The binder covers a largely helical surface of an MmcQ-like protein from Actinomycetes. Two helices present a patch of leucines and methionines, bordered by aspartates and glutamates that make the site strongly acidic.

Target sequence: MTPEELKAACLDHHGAVEDFPFAPEVSVFKVAGKVFAITRLDEHPLAVSLKSDPDLAANLRAAHAAIRPGYHLNKRHWNTVTIDGSLGEEMVLDMIEDSYDLVVKSLTRAQRAALGG

The binder is a nanobody (VHH), starting from this sequence: QVQLVESGGGLVQAGGSLRLSCAASRRFLRRYVVAWFRQAPGKEREFVAKIYFSYNVTTYGDSVKGRFTISRDNAEYLVYLQMDSLKPEDTAVYYCAAGSRFREGFTAEDYDYWGQGTQVTVSS

Here is the predicted structure of the unmutated complex.
Amino acid sequence: MTPEELKAACLDHHGAVEDFPFAPEVSVFKVAGKVFAITRLDEHPLAVSLKSDPDLAANLRAAHAAIRPGYHLNKRHWNTVTIDGSLGEEMVLDMIEDSYDLVVKSLTRAQRAALGG
Amino acid sequence: QVQLVESGGGLVQAGGSLRLSCAASRRFLRRYVVAWFRQAPGKEREFVAKIYFSYNVTTYGDSVKGRFTISRDNAEYLVYLQMDSLKPEDTAVYYCAAGSRFREGFTAEDYDYWGQGTQVTVSS
């Protein structure tokens, strides 16, 4: 998975936008103002920080060396996933979708309505 | 519409083995936690094991750890429960369930879809 493919995968979700709230090299992907993915597209090796259920996050870290606790984030809900080829591309795409869906399910009725359905 | 169908239940002597299967629509299970629960007469449904289907990540209830193995067939979208070293206390109706990866997944309330159940009877 290339940096371009990672960016495209993050943006391929309804209402997803890229923002740079910290620095121009730090891509923050948001839906309804809430963060679901963080990456530095120019970083080697490429990595992405994603949100998950705390039990799943812990189990993923235990099962995969490429997955570690989210740096400077709520470690219970955030993992950093290294894109080093050890994880299948489909698995990485599933983790991105899970993070997006988790954030969308946490939205209030007003926030979800503003998203347009 | 999601339908879960269990199979493989039956009568077995203590110390024996059984393999349960759970089937659903092909692509449904990819995005779900799939679990086995069991219910003995007069008791609440008890968590047995769960698998995060696409991630192949598993967790077991304490009473079955080391004796039961949950697994999946990724190509056929099947989930299995291999039950070894069966005891009379394992006698129950076994249910396949599927639910959101956004919940802990240890209680029946965490699961949205349920099969009809399959009877497992372990005789002494």

Residues are numbered sequentially along each chain, not by an antibody scheme. All structures and binding outcomes described here are computed rather than measured. Each mutant is compared with its parent, the best design up to that point.

## Mutant 1: Y55T

Y55T, in CDR2, ranks worse than the starting design. In the parent, Y55 lies against the target's L56, L60, M91, D94 and M95, and hydrogen bonds to D98 and the backbone of M95. Threonine keeps a hydroxyl but is probably too short to cover this patch. The mutant cannot be placed on the target with confidence, so its own contacts are unknown.

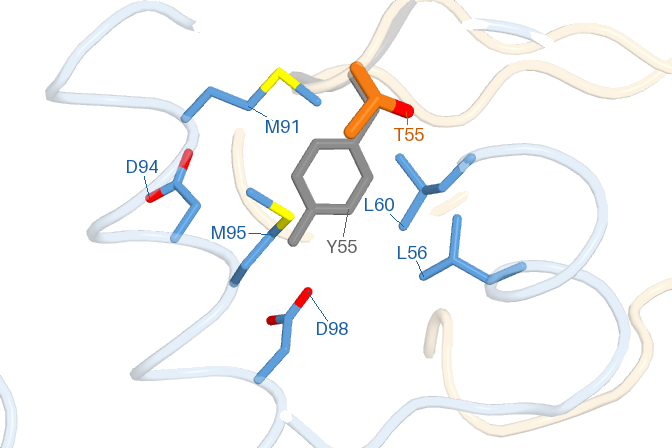
Y55T laid onto the parent's pose, with the old side chain in gray, the new one in orange, and target residues L56, L60, M91, D94, M95 and D98 in blue. Each close-up shows one of several predicted models, with close polar atoms joined by dashes; the description keeps to bonds found in a majority of the models.

## Mutant 2: R31H

Predicted binding is reduced by R31H, in CDR1. The parent's arginine rests on the target's E97 and forms salt bridges with E97, D98 and D101. Histidine is shorter and mostly uncharged at neutral pH, which may suit these acids less well in this parent, although no reliable complex emerges to show it.

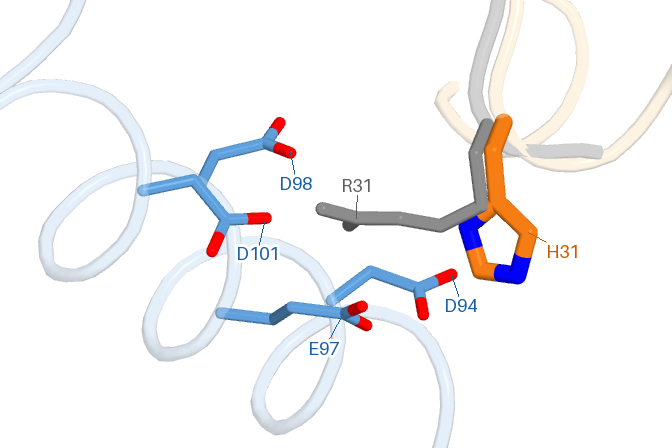
R31H beside target residues D94, E97, D98 and D101.

## Mutant 3: R31K

With R31K at the same position, predicted binding is essentially unchanged, and the parent stays. Lysine keeps the salt bridge to the target's E97 but loses those to D98 and D101. This suggests that arginine's wider network adds little here.

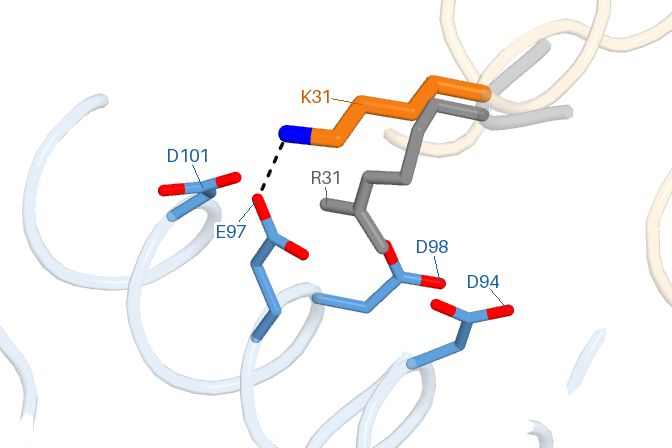
R31K with target residues D94, E97, D98 and D101.

## Mutant 4: R30L

The neighboring CDR1 mutation R30L is computed to be unfavorable. In the parent, R30 forms salt bridges with the target's E90 and D94, while the mutant has no dependable pose. Leucine cannot pair with a carboxylate, so lost charge complementarity is a likely cause.

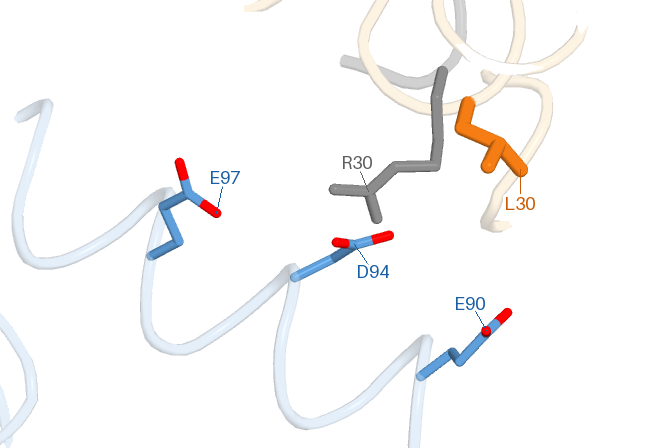
R30L near target residues E90, D94 and E97.

## Mutant 5: Y55L

Y55L, in CDR2, comes out behind in the prediction. Leucine could in principle suit the target's L56, L60, M91 and M95, but it lacks tyrosine's broad ring and a hydroxyl for hydrogen bonding. The mutant's placement is uncertain, yet the outcome suggests that hydrophobic character alone is not enough.

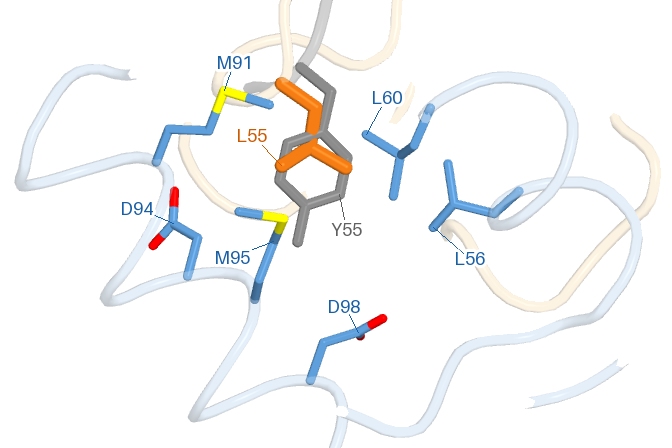
Y55L among target residues L56, L60, M91, D94, M95 and D98.

## Mutant 6: F102L

F102L, in CDR3, gives a far better predicted binder and is carried forward. The leucine touches the same target residues as the phenylalanine did: D98, D101, L102 and K105. Elsewhere, the binder's Y52 loses its hydrogen bond to the target's D55. These contacts do not explain so large a gain, though a smaller side chain may fit against the helix more easily than a rigid ring.

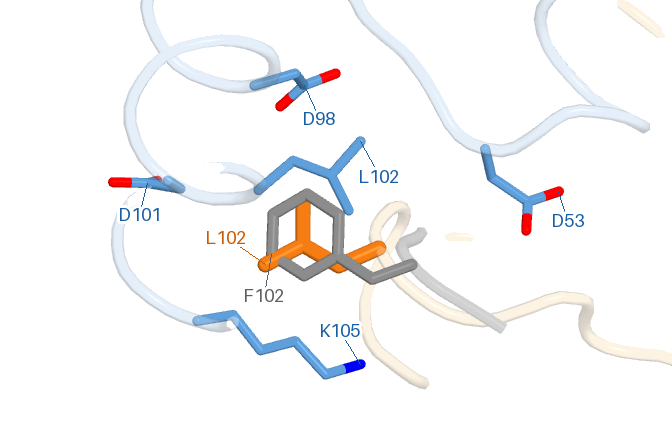
F102L with the target's D53, D98, D101, L102 and K105.

## Mutant 7: Y55E

On the new parent, the CDR2 mutation Y55E ranks far worse. The tyrosine covers the target's hydrophobic patch and hydrogen bonds to D98 and the backbone of D94 and M95. Glutamate yields no trustworthy complex. It would bring a negative charge into a nonpolar site edged by aspartates, probably paying for both lost hydration and repulsion.

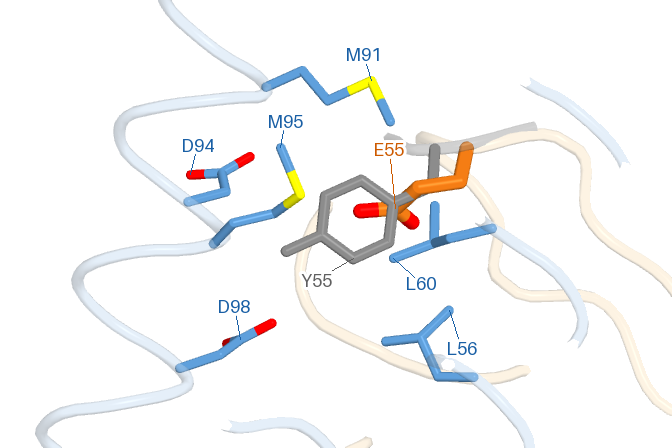
Y55E among target residues L56, L60, M91, D94, M95 and D98.

## Mutant 8: L102R

L102R, in CDR3, ranks about level with the parent, so leucine is retained. Where leucine spans the target's D98, D101, L102 and K105, arginine concentrates on D101, touching it and forming a salt bridge.

The rest of the interface shifts too. The binder's Y55, V57 and R101 gain contacts with the target's H64, L60 and D94, respectively. Meanwhile the binder's K50 and F106 let go of the target's D55, and its T59 loses a hydrogen bond to the target's N59. The gains and losses may roughly cancel.

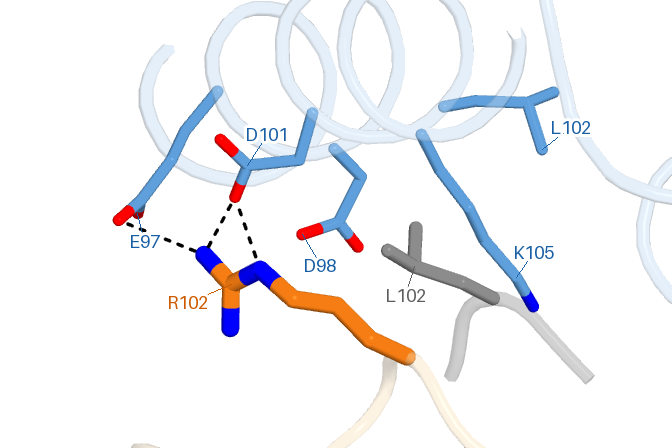
The binder's L102R beside the target's E97, D98, D101, L102 and K105.

## Mutant 9: Y55L

Y55L, this time in the parent carrying F102L, greatly reduces predicted binding. CDR2 gives up the ring that lies across the target's leucines and methionines, along with its hydrogen-bonding hydroxyl, and the binding mode becomes uncertain. The change in CDR3 does not appear to relieve the dependence on this tyrosine.

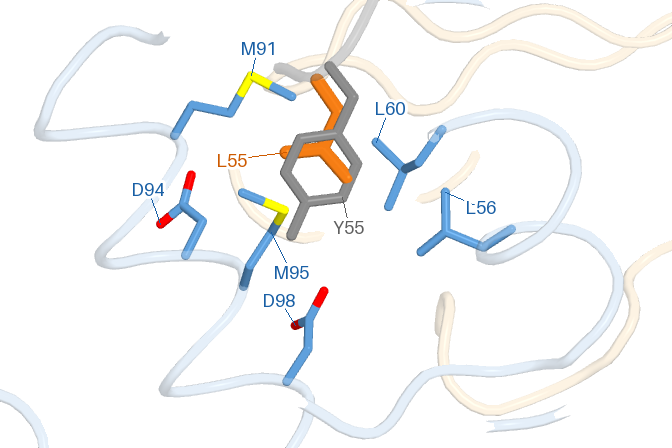
Y55L with target residues L56, L60, M91, D94, M95 and D98.

## Mutant 10: R30F, Y52K, Y55G, F106L

The combination of R30F in CDR1, Y52K and Y55G in CDR2, and F106L in CDR3 is computed to be highly unfavorable. In the parent, R30 pairs with the target's E90 and D94, Y52 touches its L56, Y55 covers its hydrophobic patch, and F106 rests on its D55. No convincing pose is found for the mutant. Losing the Y55 side chain is a plausible cause, but the individual effects cannot be separated.

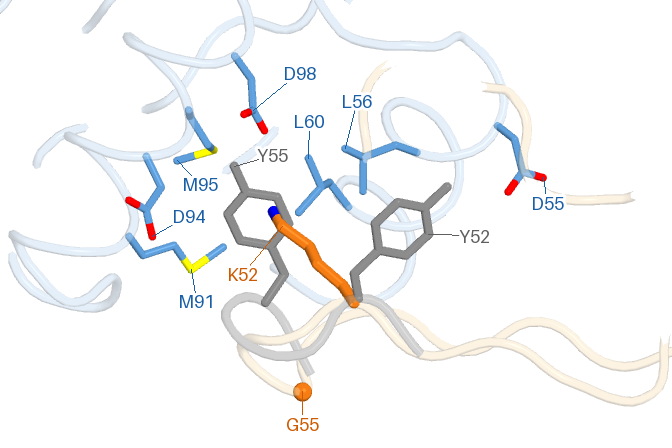
Y55G and Y52K laid onto the parent's pose, with target residues including D55, L56, L60 and M95.

## Mutant 11: E104D

Predicted binding is improved by E104D, in CDR3, and this mutant becomes the parent. E104 makes a backbone hydrogen bond with the target's D53, whereas the shorter aspartate puts its negative charge near that same acid, which by itself should not help.

The benefit may arise elsewhere. The binder's Y55 gains a backbone hydrogen bond with the target's H64, and V57 and R101 settle against the target's L60 and D94. These may outweigh the packing lost between binder L102 and target K105, and between binder F106 and target D55.

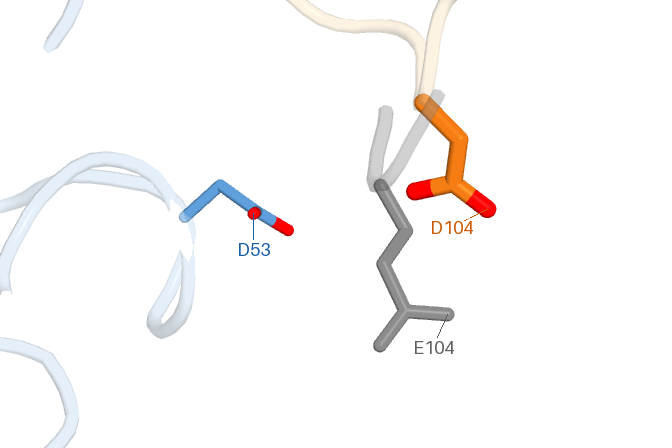
E104D next to target residue D53.

## Mutant 12: Y52L

Y52L, in CDR2, makes a far poorer predicted binder. Leucine still touches the target's L56, as tyrosine did, but the binder's Y55 loses its own contact with L56. The binder's D104 also moves against the like-charged D55 of the target, while R101 gains a salt bridge to the target's D94. The ring at position 52 may help to hold its neighbors in place.

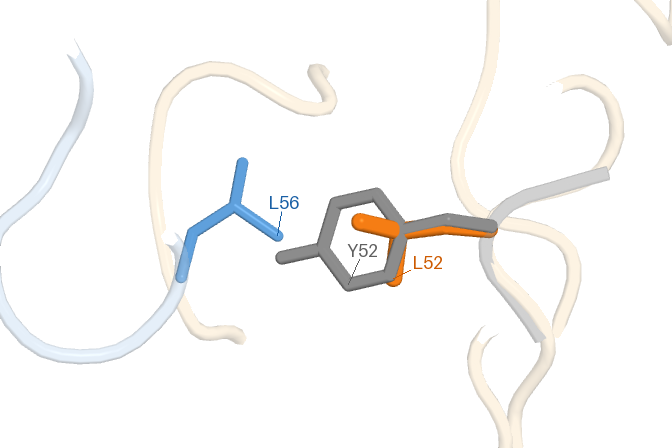
Y52L against target residue L56.

## Mutant 13: T59Y

T59Y, in CDR2, comes out ahead in the prediction and is kept. Threonine only grazes the target's N59. Tyrosine lies against it and hydrogen bonds to both N59 and D55 of the target, and the binder's D104 is no longer close to the target's D53. A longer side chain with a polar tip seems to suit this polar edge of the site.

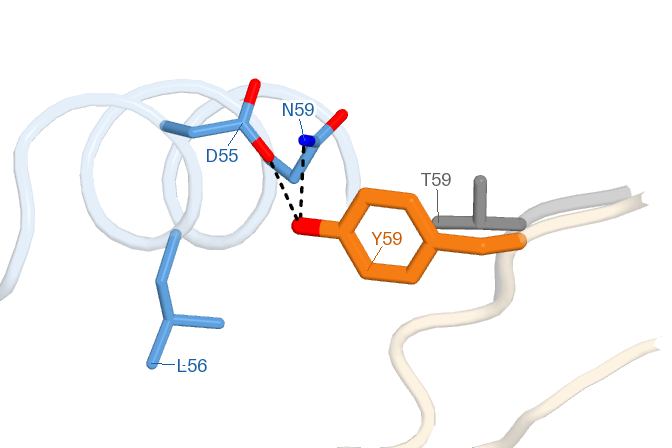
T59Y with target residues D55, L56 and N59.

## Mutant 14: S100H

The CDR3 mutation S100H ranks far worse than the parent. Neither serine nor histidine makes lasting contact with the target, so the effect is presumably indirect. The binder loses the salt bridge from R27 to target E90, the hydrogen bond from Y55 to the backbone of target M95, and the backbone hydrogen bond from its L102 to target K105. New contacts from R30 and R101 to target D94, and from binder L102 to target D98, apparently do not compensate.

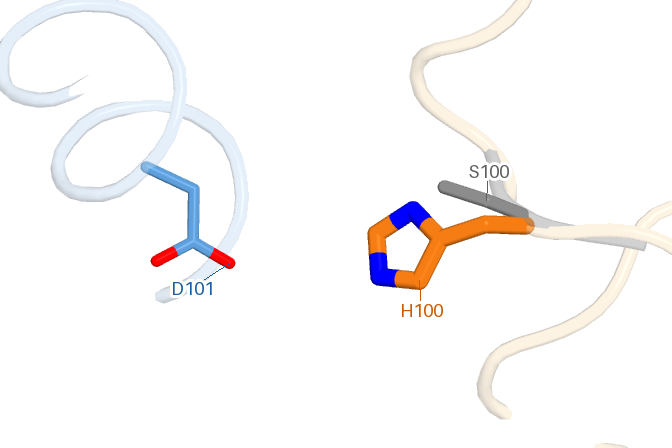
S100H with target residue D101.

## Mutant 15: R31N, Y32K, S100H, T107S

Together, R31N and Y32K in CDR1 and S100H and T107S in CDR3 are computed to be favorable, and all four pass into the new parent. Position 31 exchanges a salt bridge with the target's E97 for a glancing contact with D94. The other mutated positions have no persistent target contact before or after. The binder's L102 gains packing against target D98 and loses its backbone hydrogen bond to target K105.

The contacts do not account for the improvement, and no single mutation can take the credit. S100H was strongly unfavorable alone, so the other changes may accommodate or offset it.

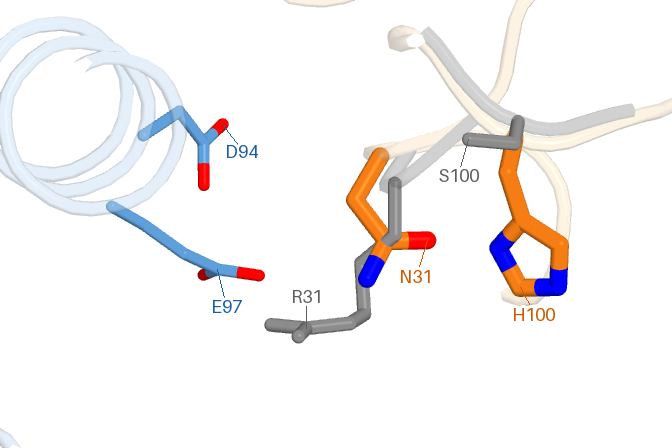
R31N and S100H with target residues D94 and E97.

## Mutant 16: R30K, Y52I, V57R, Y59Q

Combining R30K in CDR1 with Y52I, V57R and Y59Q in CDR2 sharply reduces predicted binding. The parent's R30 pairs with the target's E90 and D94. On the other helix, binder Y52 meets target L56, V57 lies across target L56, N59 and L60, and Y59 hydrogen bonds to target N59. The mutant's pose is unresolved. Lysine preserves the charge at position 30, but removing both rings and placing arginine beside the leucines could disrupt CDR2 packing, although no mutation is isolated here.

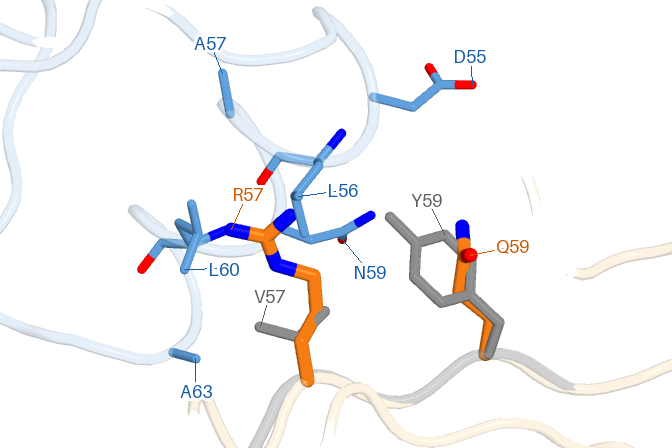
V57R and Y59Q laid onto the parent's pose, with target residues including D55, L56, N59 and L60.

## Mutant 17: Y55R

Y55R, in CDR2, comes out far behind in the prediction. The parent's tyrosine combines hydrophobic packing with hydrogen bonds to the target's H64, D94, M95 and D98, and with arginine no reliable arrangement is found. A positive charge might seem suited to the nearby acids, but this flexible, strongly hydrated side chain probably replaces the ring poorly among leucines and methionines.

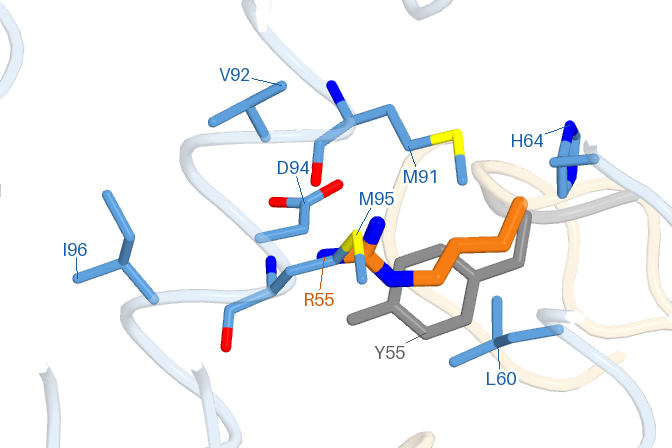
Y55R laid onto the parent's pose, with target residues including L60, H64, M91, D94 and M95.

## Mutant 18: S54L, Y55N, V57K, R101Y

The mutant with S54L, Y55N and V57K in CDR2 and R101Y in CDR3 is a much poorer predicted binder. In the parent, S54 hydrogen bonds to the target's D94, Y55 and V57 cover its hydrophobic patch, and R101 forms salt bridges with its D94, E97 and D98. The mutant cannot be positioned with any certainty. Nonpolar packing and charge pairing probably both suffer, but each mutation's share is unknown.

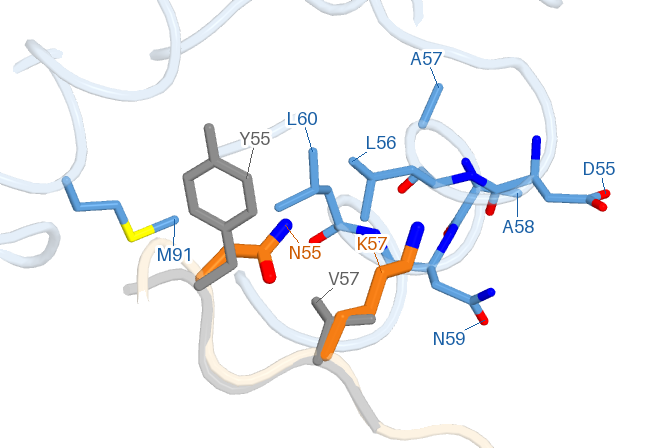
Y55N and V57K laid onto the parent's pose, with target residues including L56, N59, L60 and M91.

## The final design

The best design is mutant 15, which ranks far better than the start and has a confidently predicted interface. It carries R31N, Y32K, T59Y, S100H, F102L, E104D and T107S.

Final sequence: QVQLVESGGGLVQAGGSLRLSCAASRRFLRNKVVAWFRQAPGKEREFVAKIYFSYNVTYYGDSVKGRFTISRDNAEYLVYLQMDSLKPEDTAVYYCAAGHRLRDGFSAEDYDYWGQGTQVTVSS

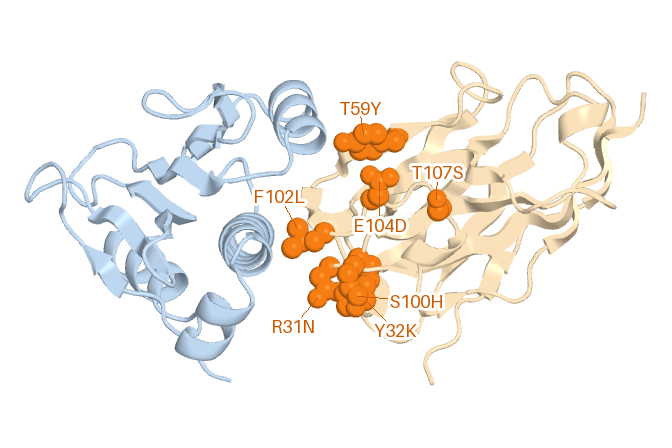
The whole final complex, with the target in pale blue, the binder in pale orange, and side chains that differ from the start as orange spheres.

## What the target wants from a binder

The predictions favor a CDR2 that covers the target's L56, L60, M91 and M95, centered on a tyrosine at binder position 55 that both packs and hydrogen bonds. Around it, tyrosine is preferred to leucine at 52 and to threonine at 59. The binder's V57 adds nonpolar contact and S54 a hydrogen bond, though neither was varied alone.

Positive side chains meet the acidic border in the modelled complex: binder R27 pairs with target E90, R30 with E90 and D94, and R101 with D94, E97 and D98. Of these, only R30 is supported by a single mutation. At binder position 102, leucine is favored over phenylalanine, with arginine about as good, and at 104 aspartate is favored over glutamate, probably indirectly.

The predictions argue against replacing the binder's Y55 with small, aliphatic or charged residues, and against leucine at 30 or 52. They also disfavor histidine at 31 or 100 as a lone change, although both positions can vary in combination with other mutations.